A tyrosine on a loop of a cyanobacterial pentapeptide repeat protein stands out in the site that a nanobody is modelled to cover, with methionines, acidic side chains and another tyrosine nearby. All structures and outcomes here come from computation, and none has been measured.

Target: MSETAEDALSNPTITDPAELLQRHAAGEREFMGVDLSGADLQKVNLRGAELSYAELGMADLGGADLRGVDFSYANLNGANLAQADLRGAILMGTNLQSANLSQALLENADYDDSTRFPHDFDPIAAGMKPLATDLPS

Starting nanobody: QVQLQESGGGLVQAGGSLRLSCAASGTTSSIRHMGWYRQAPGKERELVAGINLYGYTAYADSVKSRFTISRDNAKNTVYLQMNSLKPEDTAVYYCAAFAYSDGRKLYWGQGTQVTVSS

Numbering runs sequentially along each chain, without an antibody scheme. At the outset, the nanobody's CDR1 and CDR2 gather around target Tyr53, framework residues meet target Tyr73, and CDR3 reaches target Ile90 and Leu131 to Asp134. Every replacement is in the nanobody, and each design is built on and compared with the working design, the best so far.

With p.Tyr54Asp and p.Lys105Ile, predicted affinity falls sharply. Tyr54 rested against target Met32, and Lys105 lay along target Ala132 to Asp134. The variant has no reliable placement, so neither replacement can be singled out.

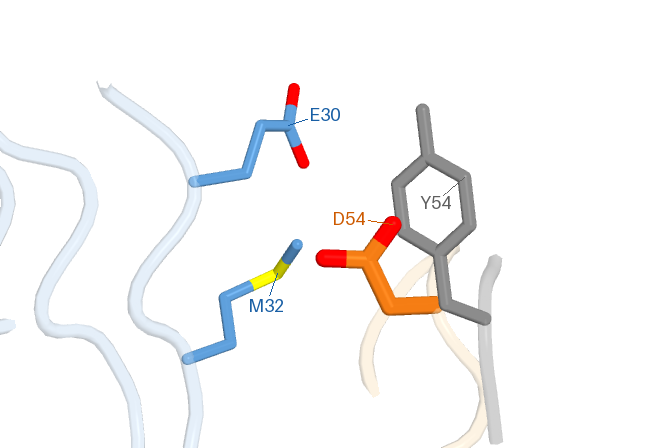
p.Tyr54Asp is overlaid on the earlier pose near target Glu30 and Met32, with the old side chain gray, the new one orange and target residues blue. Only one of the repeated predictions is pictured each time, with dashes for its possible hydrogen bonds; some don't hold up in repeat predictions, and the text doesn't count them.

The pair p.His33Asn and p.Ile51Met underperforms badly in silico. His33 hydrogen-bonded to target Tyr53 and also touched Ser72, Tyr73 and Met92, while Ile51 bonded to that same Tyr53 through its backbone. No dependable pose emerges, perhaps because asparagine cannot fill the space of the histidine ring.

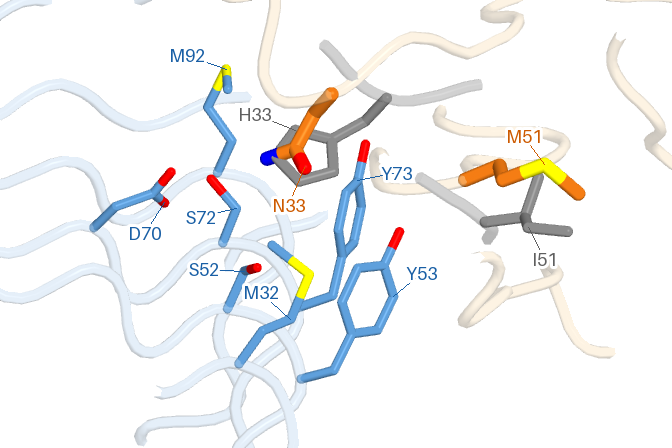
p.His33Asn and p.Ile51Met are shown with target Tyr53, Ser72, Tyr73 and Met92.

Combining p.Tyr54Asp, p.Phe98Leu, p.Tyr100Ile and p.Lys105Val gives a far poorer predicted binder. Phe98 covered the target's hydrophobic Ile90, Met92 and Leu131, and Tyr100 also leaned on Ile90. Three aromatic rings disappear at once, and the complex is too uncertain to show which loss matters.

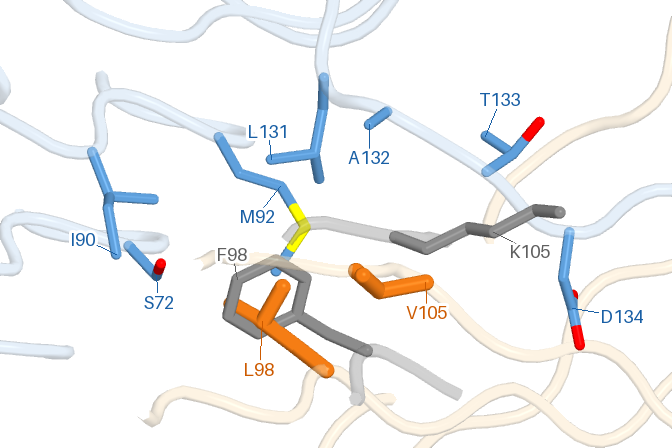
p.Phe98Leu and p.Lys105Val appear beside target Ile90, Met92 and Leu131 to Asp134.

After p.Ala58Arg, computed binding is about the same. Alanine contacted only target Tyr53, whereas arginine lies against Tyr53 and Tyr73, hydrogen-bonds to both backbones and forms a salt bridge with target Glu55. These additions bring no clear gain, and the starting sequence remains the working design.

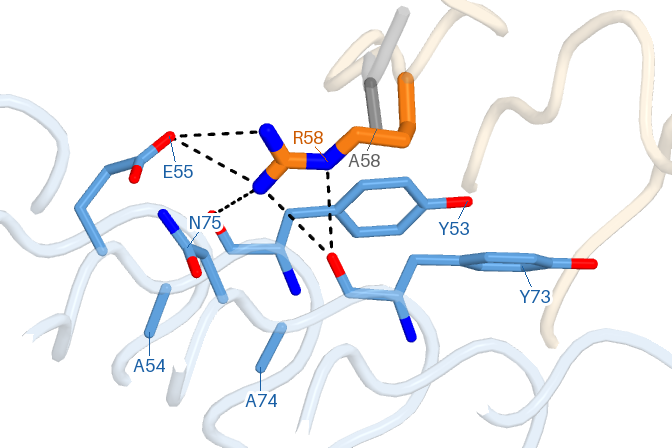
p.Ala58Arg is drawn with target Tyr53, Glu55 and Tyr73.

Predicted binding is weaker with p.Tyr54Asp, p.Tyr56Phe, p.Tyr100Gln and p.Leu106Ile. Asp54 sits near the like charge of target Glu30, and Phe56 lacks the hydroxyl for the hydrogen bond to target Met32's backbone. Gln100 only grazes target Ile90. Ile106 keeps a backbone bond to target Ala132 but loses the one to Asp134. Any of these could contribute.

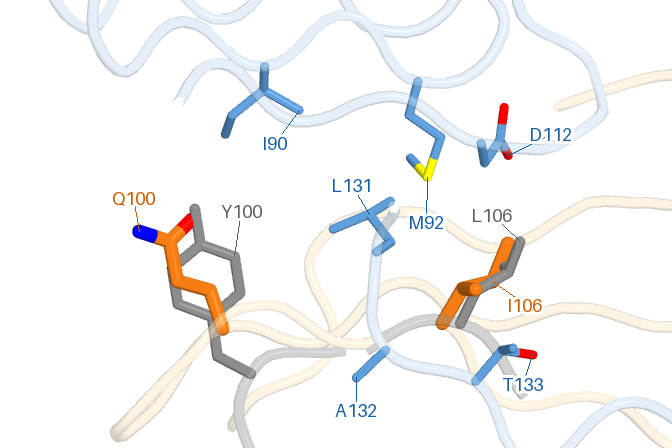
p.Leu106Ile and p.Tyr100Gln are shown near target Ile90, Ala132 and Thr133.

On its own, p.Asn52Tyr sends computed binding steeply down. Asn52 fitted against target Tyr53, and the variant finds no convincing pose. A bulky ring probably crowds this spot.

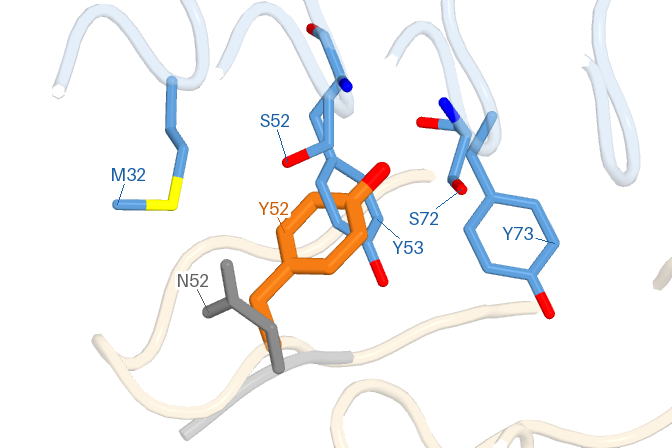
p.Asn52Tyr is superimposed on the earlier pose beside target Tyr53.

The design carrying p.Arg32Lys, p.Tyr54Asp, p.Ala58Arg and p.Lys105Ile outperforms the working design in silico and takes its place. Lys32 preserves the salt bridge to target Glu50, and Arg58 again engages target Tyr53, Glu55 and Tyr73. Asp54 hardly reaches target Met32, while Ile105 touches target Thr133. The replacements at 54 and 105 fared badly as a pair and Arg58 alone was neutral, so the gain seems to depend on the combination.

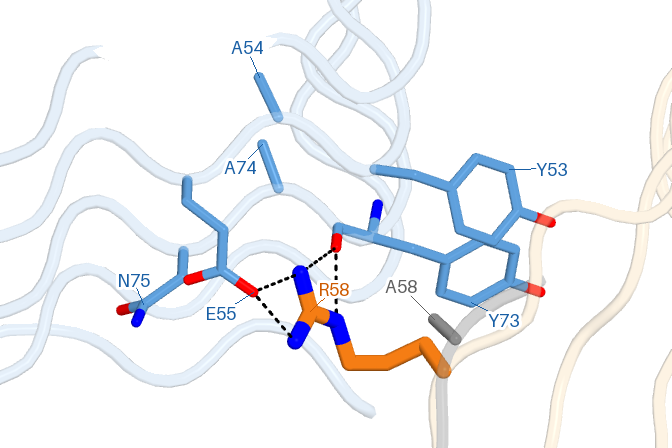
p.Ala58Arg is seen among target Tyr53, Glu55 and Tyr73.

Predicted affinity drops a long way with p.Arg58Tyr, and the nanobody can no longer be placed reliably. Tyrosine could lie against the target's rings, but it has no positive charge for target Glu55.

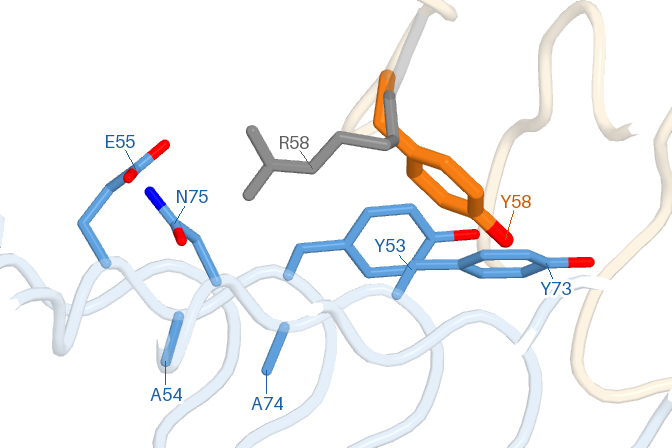
p.Arg58Tyr is laid over the earlier pose near target Tyr53, Glu55 and Tyr73.

The replacement p.Arg58Leu also makes a much poorer predicted binder, with no settled pose. Leucine offers neither the salt bridge nor the hydrogen bond to target Tyr73's backbone. This working design appears to depend on arginine's polar tip, although the start managed with alanine.

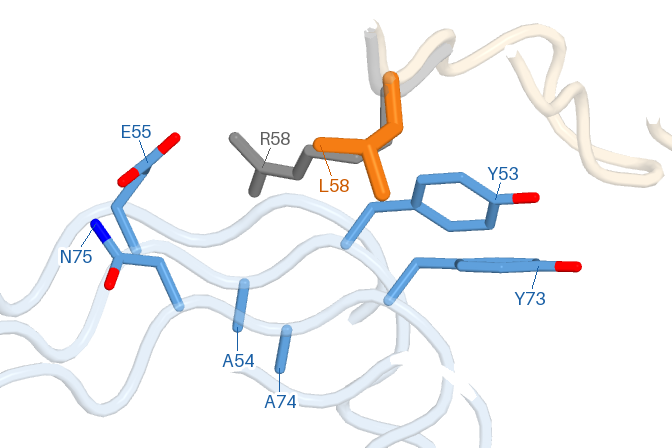
p.Arg58Leu is overlaid on the earlier pose by target Tyr53, Glu55 and Tyr73.

Together, p.Arg58Asp and p.Tyr100Phe leave predicted binding far weaker and the pose unresolved. Aspartate would bring a negative charge toward target Glu55, and phenylalanine cannot make the hydrogen bond that Tyr100 now forms with target Asp70. The preceding designs suggest that losing Arg58 could be explanation enough.

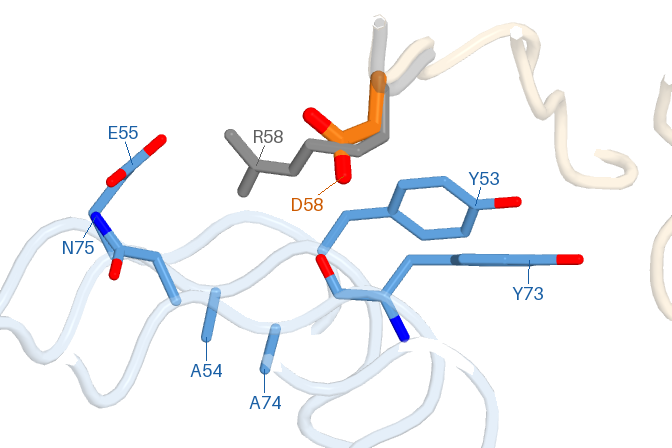
p.Arg58Asp is set on the earlier pose alongside target Glu55 and Tyr73.

With p.Asp54Tyr, p.Arg58Ile, p.Ile105Thr and p.Leu106Arg, computed binding goes down heavily. Arg58 is again removed, and CDR3 changes where Ile105 touched target Thr133 and Leu106 made backbone bonds to target Ala132 through Asp134. Lacking a trustworthy pose, these effects cannot be separated.

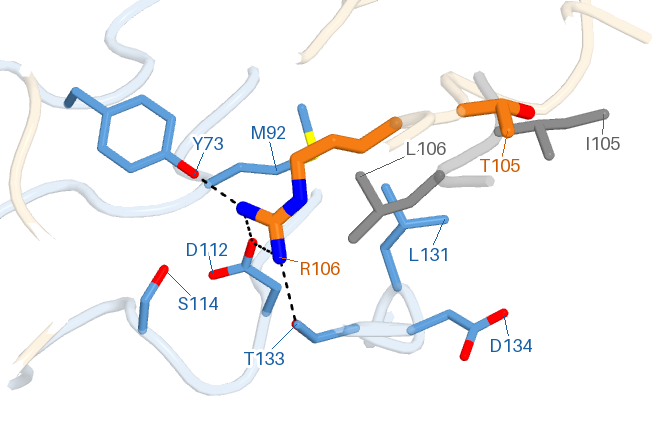
p.Leu106Arg and p.Ile105Thr are drawn near target Asp112, Thr133 and Asp134.

Predicted affinity rises with p.Tyr100Ile, which enters the working design. Tyrosine bonded to target Asp70 and rested on Ile90, whereas isoleucine merely brushes Ile90. The contacts at this position do not explain the gain.

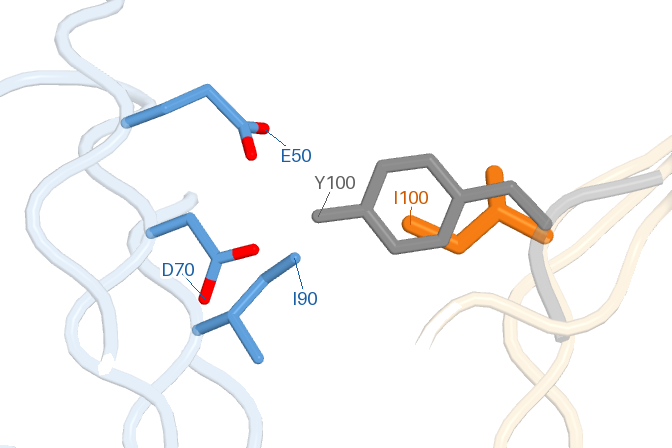
p.Tyr100Ile is shown with target Glu50, Asp70 and Ile90.

A design with p.Lys32Asn and p.Phe98Leu underperforms by a wide margin in silico. Lys32 had salt bridges to target Glu50 and Asp70, but neutral asparagine holds no lasting contact. Leu98 retains target Met92 and Leu131 and loses Ile90. Elsewhere, His33 gains a bond to target Asp70, Ile100 settles on Ile90, and Asp54 approaches the like-charged target Glu30. Lost charge pairing and thinner hydrophobic cover are both plausible causes.

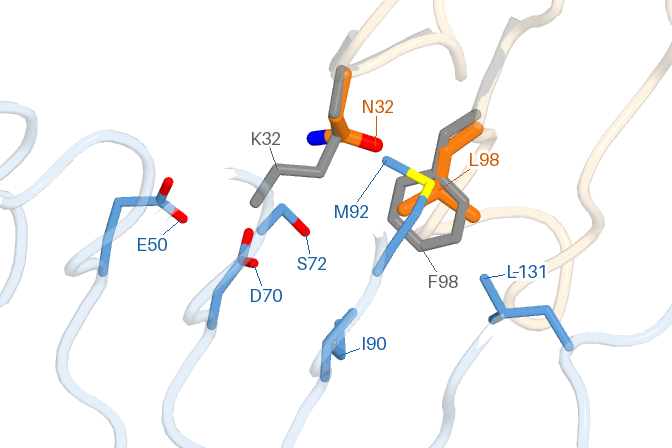
p.Phe98Leu and p.Lys32Asn appear with target Glu50, Asp70, Ile90, Met92 and Leu131.

Predicted binding is much weaker after p.Thr28Val, p.Leu53Arg, p.Arg58Ala and p.Ile105Tyr. Nanobody positions 28 and 53 make no stable target contact before or after. Ala58 still touches target Tyr53 and Tyr73 but gives up arginine's polar bonds. Tyr105 loses isoleucine's hold on target Ala132 and Thr133, Leu106 loses its backbone bonds to target Ala132 and Asp134, and Tyr107 leaves Asp134. Two parts of the interface thus loosen together.

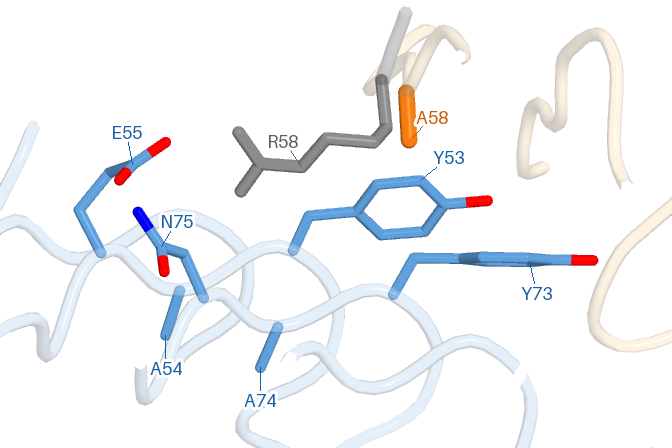
p.Arg58Ala is pictured beside target Tyr53, Glu55 and Tyr73.

Introducing p.Met34Glu and p.Leu53Arg yields a better predicted binder, which becomes the working design. Glu34 makes only glancing contact with target Tyr73, where methionine had no stable contact, and nanobody position 53 still holds none. His33 gains a hydrogen bond to target Asp70, so the benefit may be indirect. That bond also appeared in a much poorer design, however, and neither replacement can be credited alone.

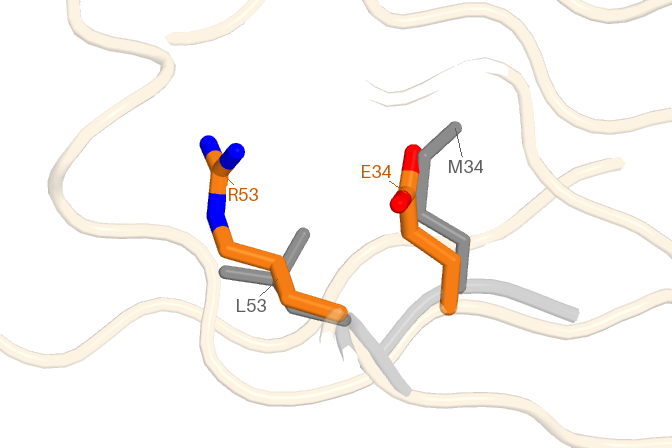
p.Met34Glu and p.Leu53Arg are shown, with no target residue close enough to draw.

Computed binding goes far down with p.Gly50Leu, p.Gly55Leu, p.Thr57Met and p.Arg58Trp, and no credible pose remains. Gly50 skimmed target Tyr53 and Tyr73, Gly55 target Leu9, and Thr57 target Tyr53. Larger side chains may crowd CDR2, while tryptophan forfeits the salt bridge to target Glu55.

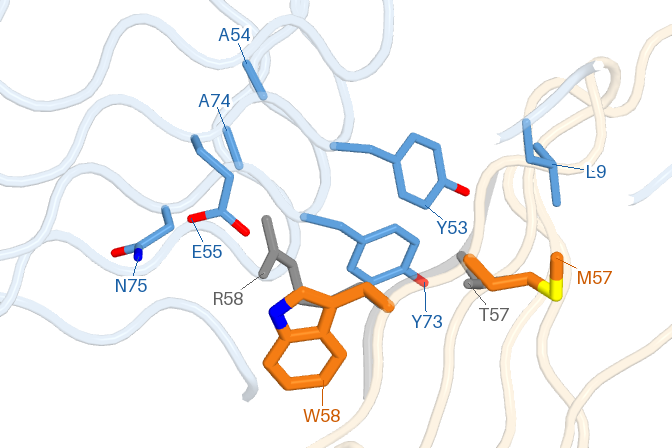
p.Arg58Trp and p.Thr57Met are overlaid on the earlier pose near target Leu9, Tyr53, Glu55 and Tyr73.

For p.Phe98Trp with p.Ile105Leu, predicted affinity falls greatly. Phe98 spanned target Ile90, Met92 and Leu131, and Ile105 lay against target Ala132 and Thr133. Both replacements stay hydrophobic, so shape may be the problem, though the pose is too doubtful to tell.

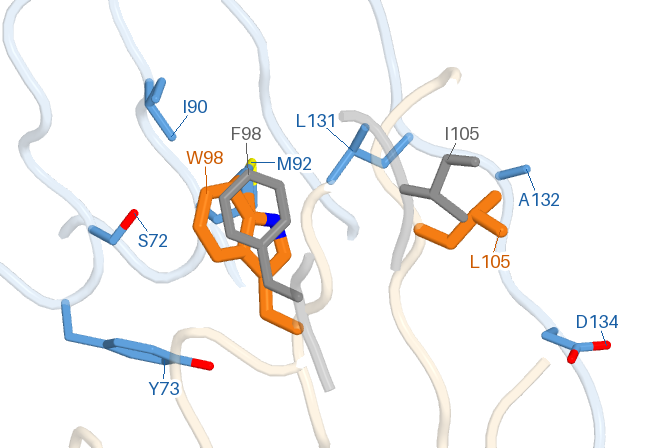
p.Phe98Trp and p.Ile105Leu are drawn with target Ile90, Met92, Leu131 and Ala132.

The combination of p.Lys32Tyr and p.Arg104Leu strongly underperforms in silico, with no reliable placement. Lys32 paired with target Glu50. Arg104 paired with target Asp110, bonded to the Gly88 backbone and lay against Ile90. Removing both positive charges probably costs two anchors on this acidic surface.

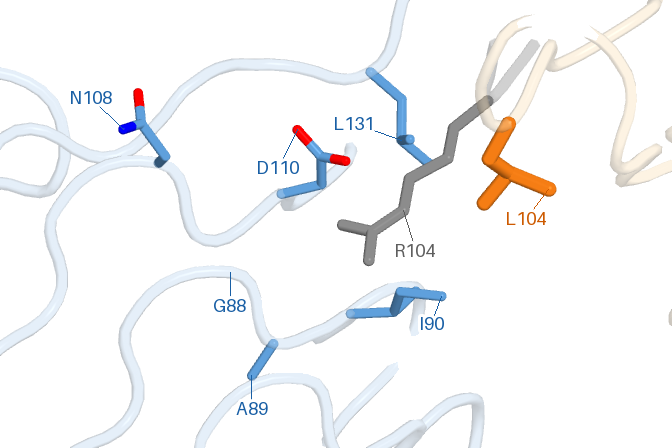
p.Arg104Leu is superimposed on the earlier pose near target Gly88, Ile90 and Asp110.

The best design overall carries p.Arg32Lys, p.Met34Glu, p.Leu53Arg, p.Tyr54Asp, p.Ala58Arg, p.Tyr100Ile and p.Ile105 in place of lysine, from p.Lys105Ile. Its predicted binding is far stronger than the start's, and its interface is modelled with confidence.

Final nanobody: QVQLQESGGGLVQAGGSLRLSCAASGTTSSIKHEGWYRQAPGKERELVAGINRDGYTRYADSVKSRFTISRDNAKNTVYLQMNSLKPEDTAVYYCAAFAISDGRILYWGQGTQVTVSS

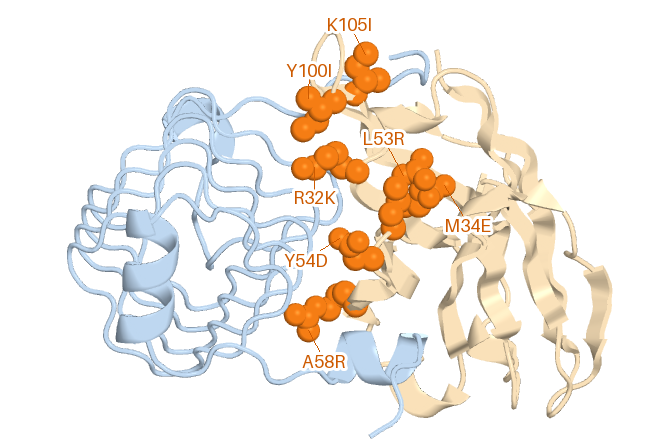
The final complex shows the target in pale blue, the nanobody in pale orange and side chains that differ from the start as orange spheres.

Against this target, the predictions favor close packing around Tyr53 and Tyr73, supported by positive charges facing its acidic residues. The clearest requirement in the improved designs is nanobody Arg58, which touches both rings, bonds to the target backbone and pairs with Glu55. His33, Tyr37, compact Asn52 and Tyr56 complete that centre, while Lys32 and Arg104 meet target Glu50 and Asp110.

In CDR3, the predictions favor Phe98 on target Ile90, Met92 and Leu131, isoleucine over tyrosine at 100, and intact backbone bonds from Leu106 to target Ala132 through Asp134. They disfavor tyrosine at 52 and replacing Arg58 with a neutral or acidic side chain. Changes at 33, 98 and 104, or loss of the charge at 32, also call for caution, though these were only tried alongside other replacements.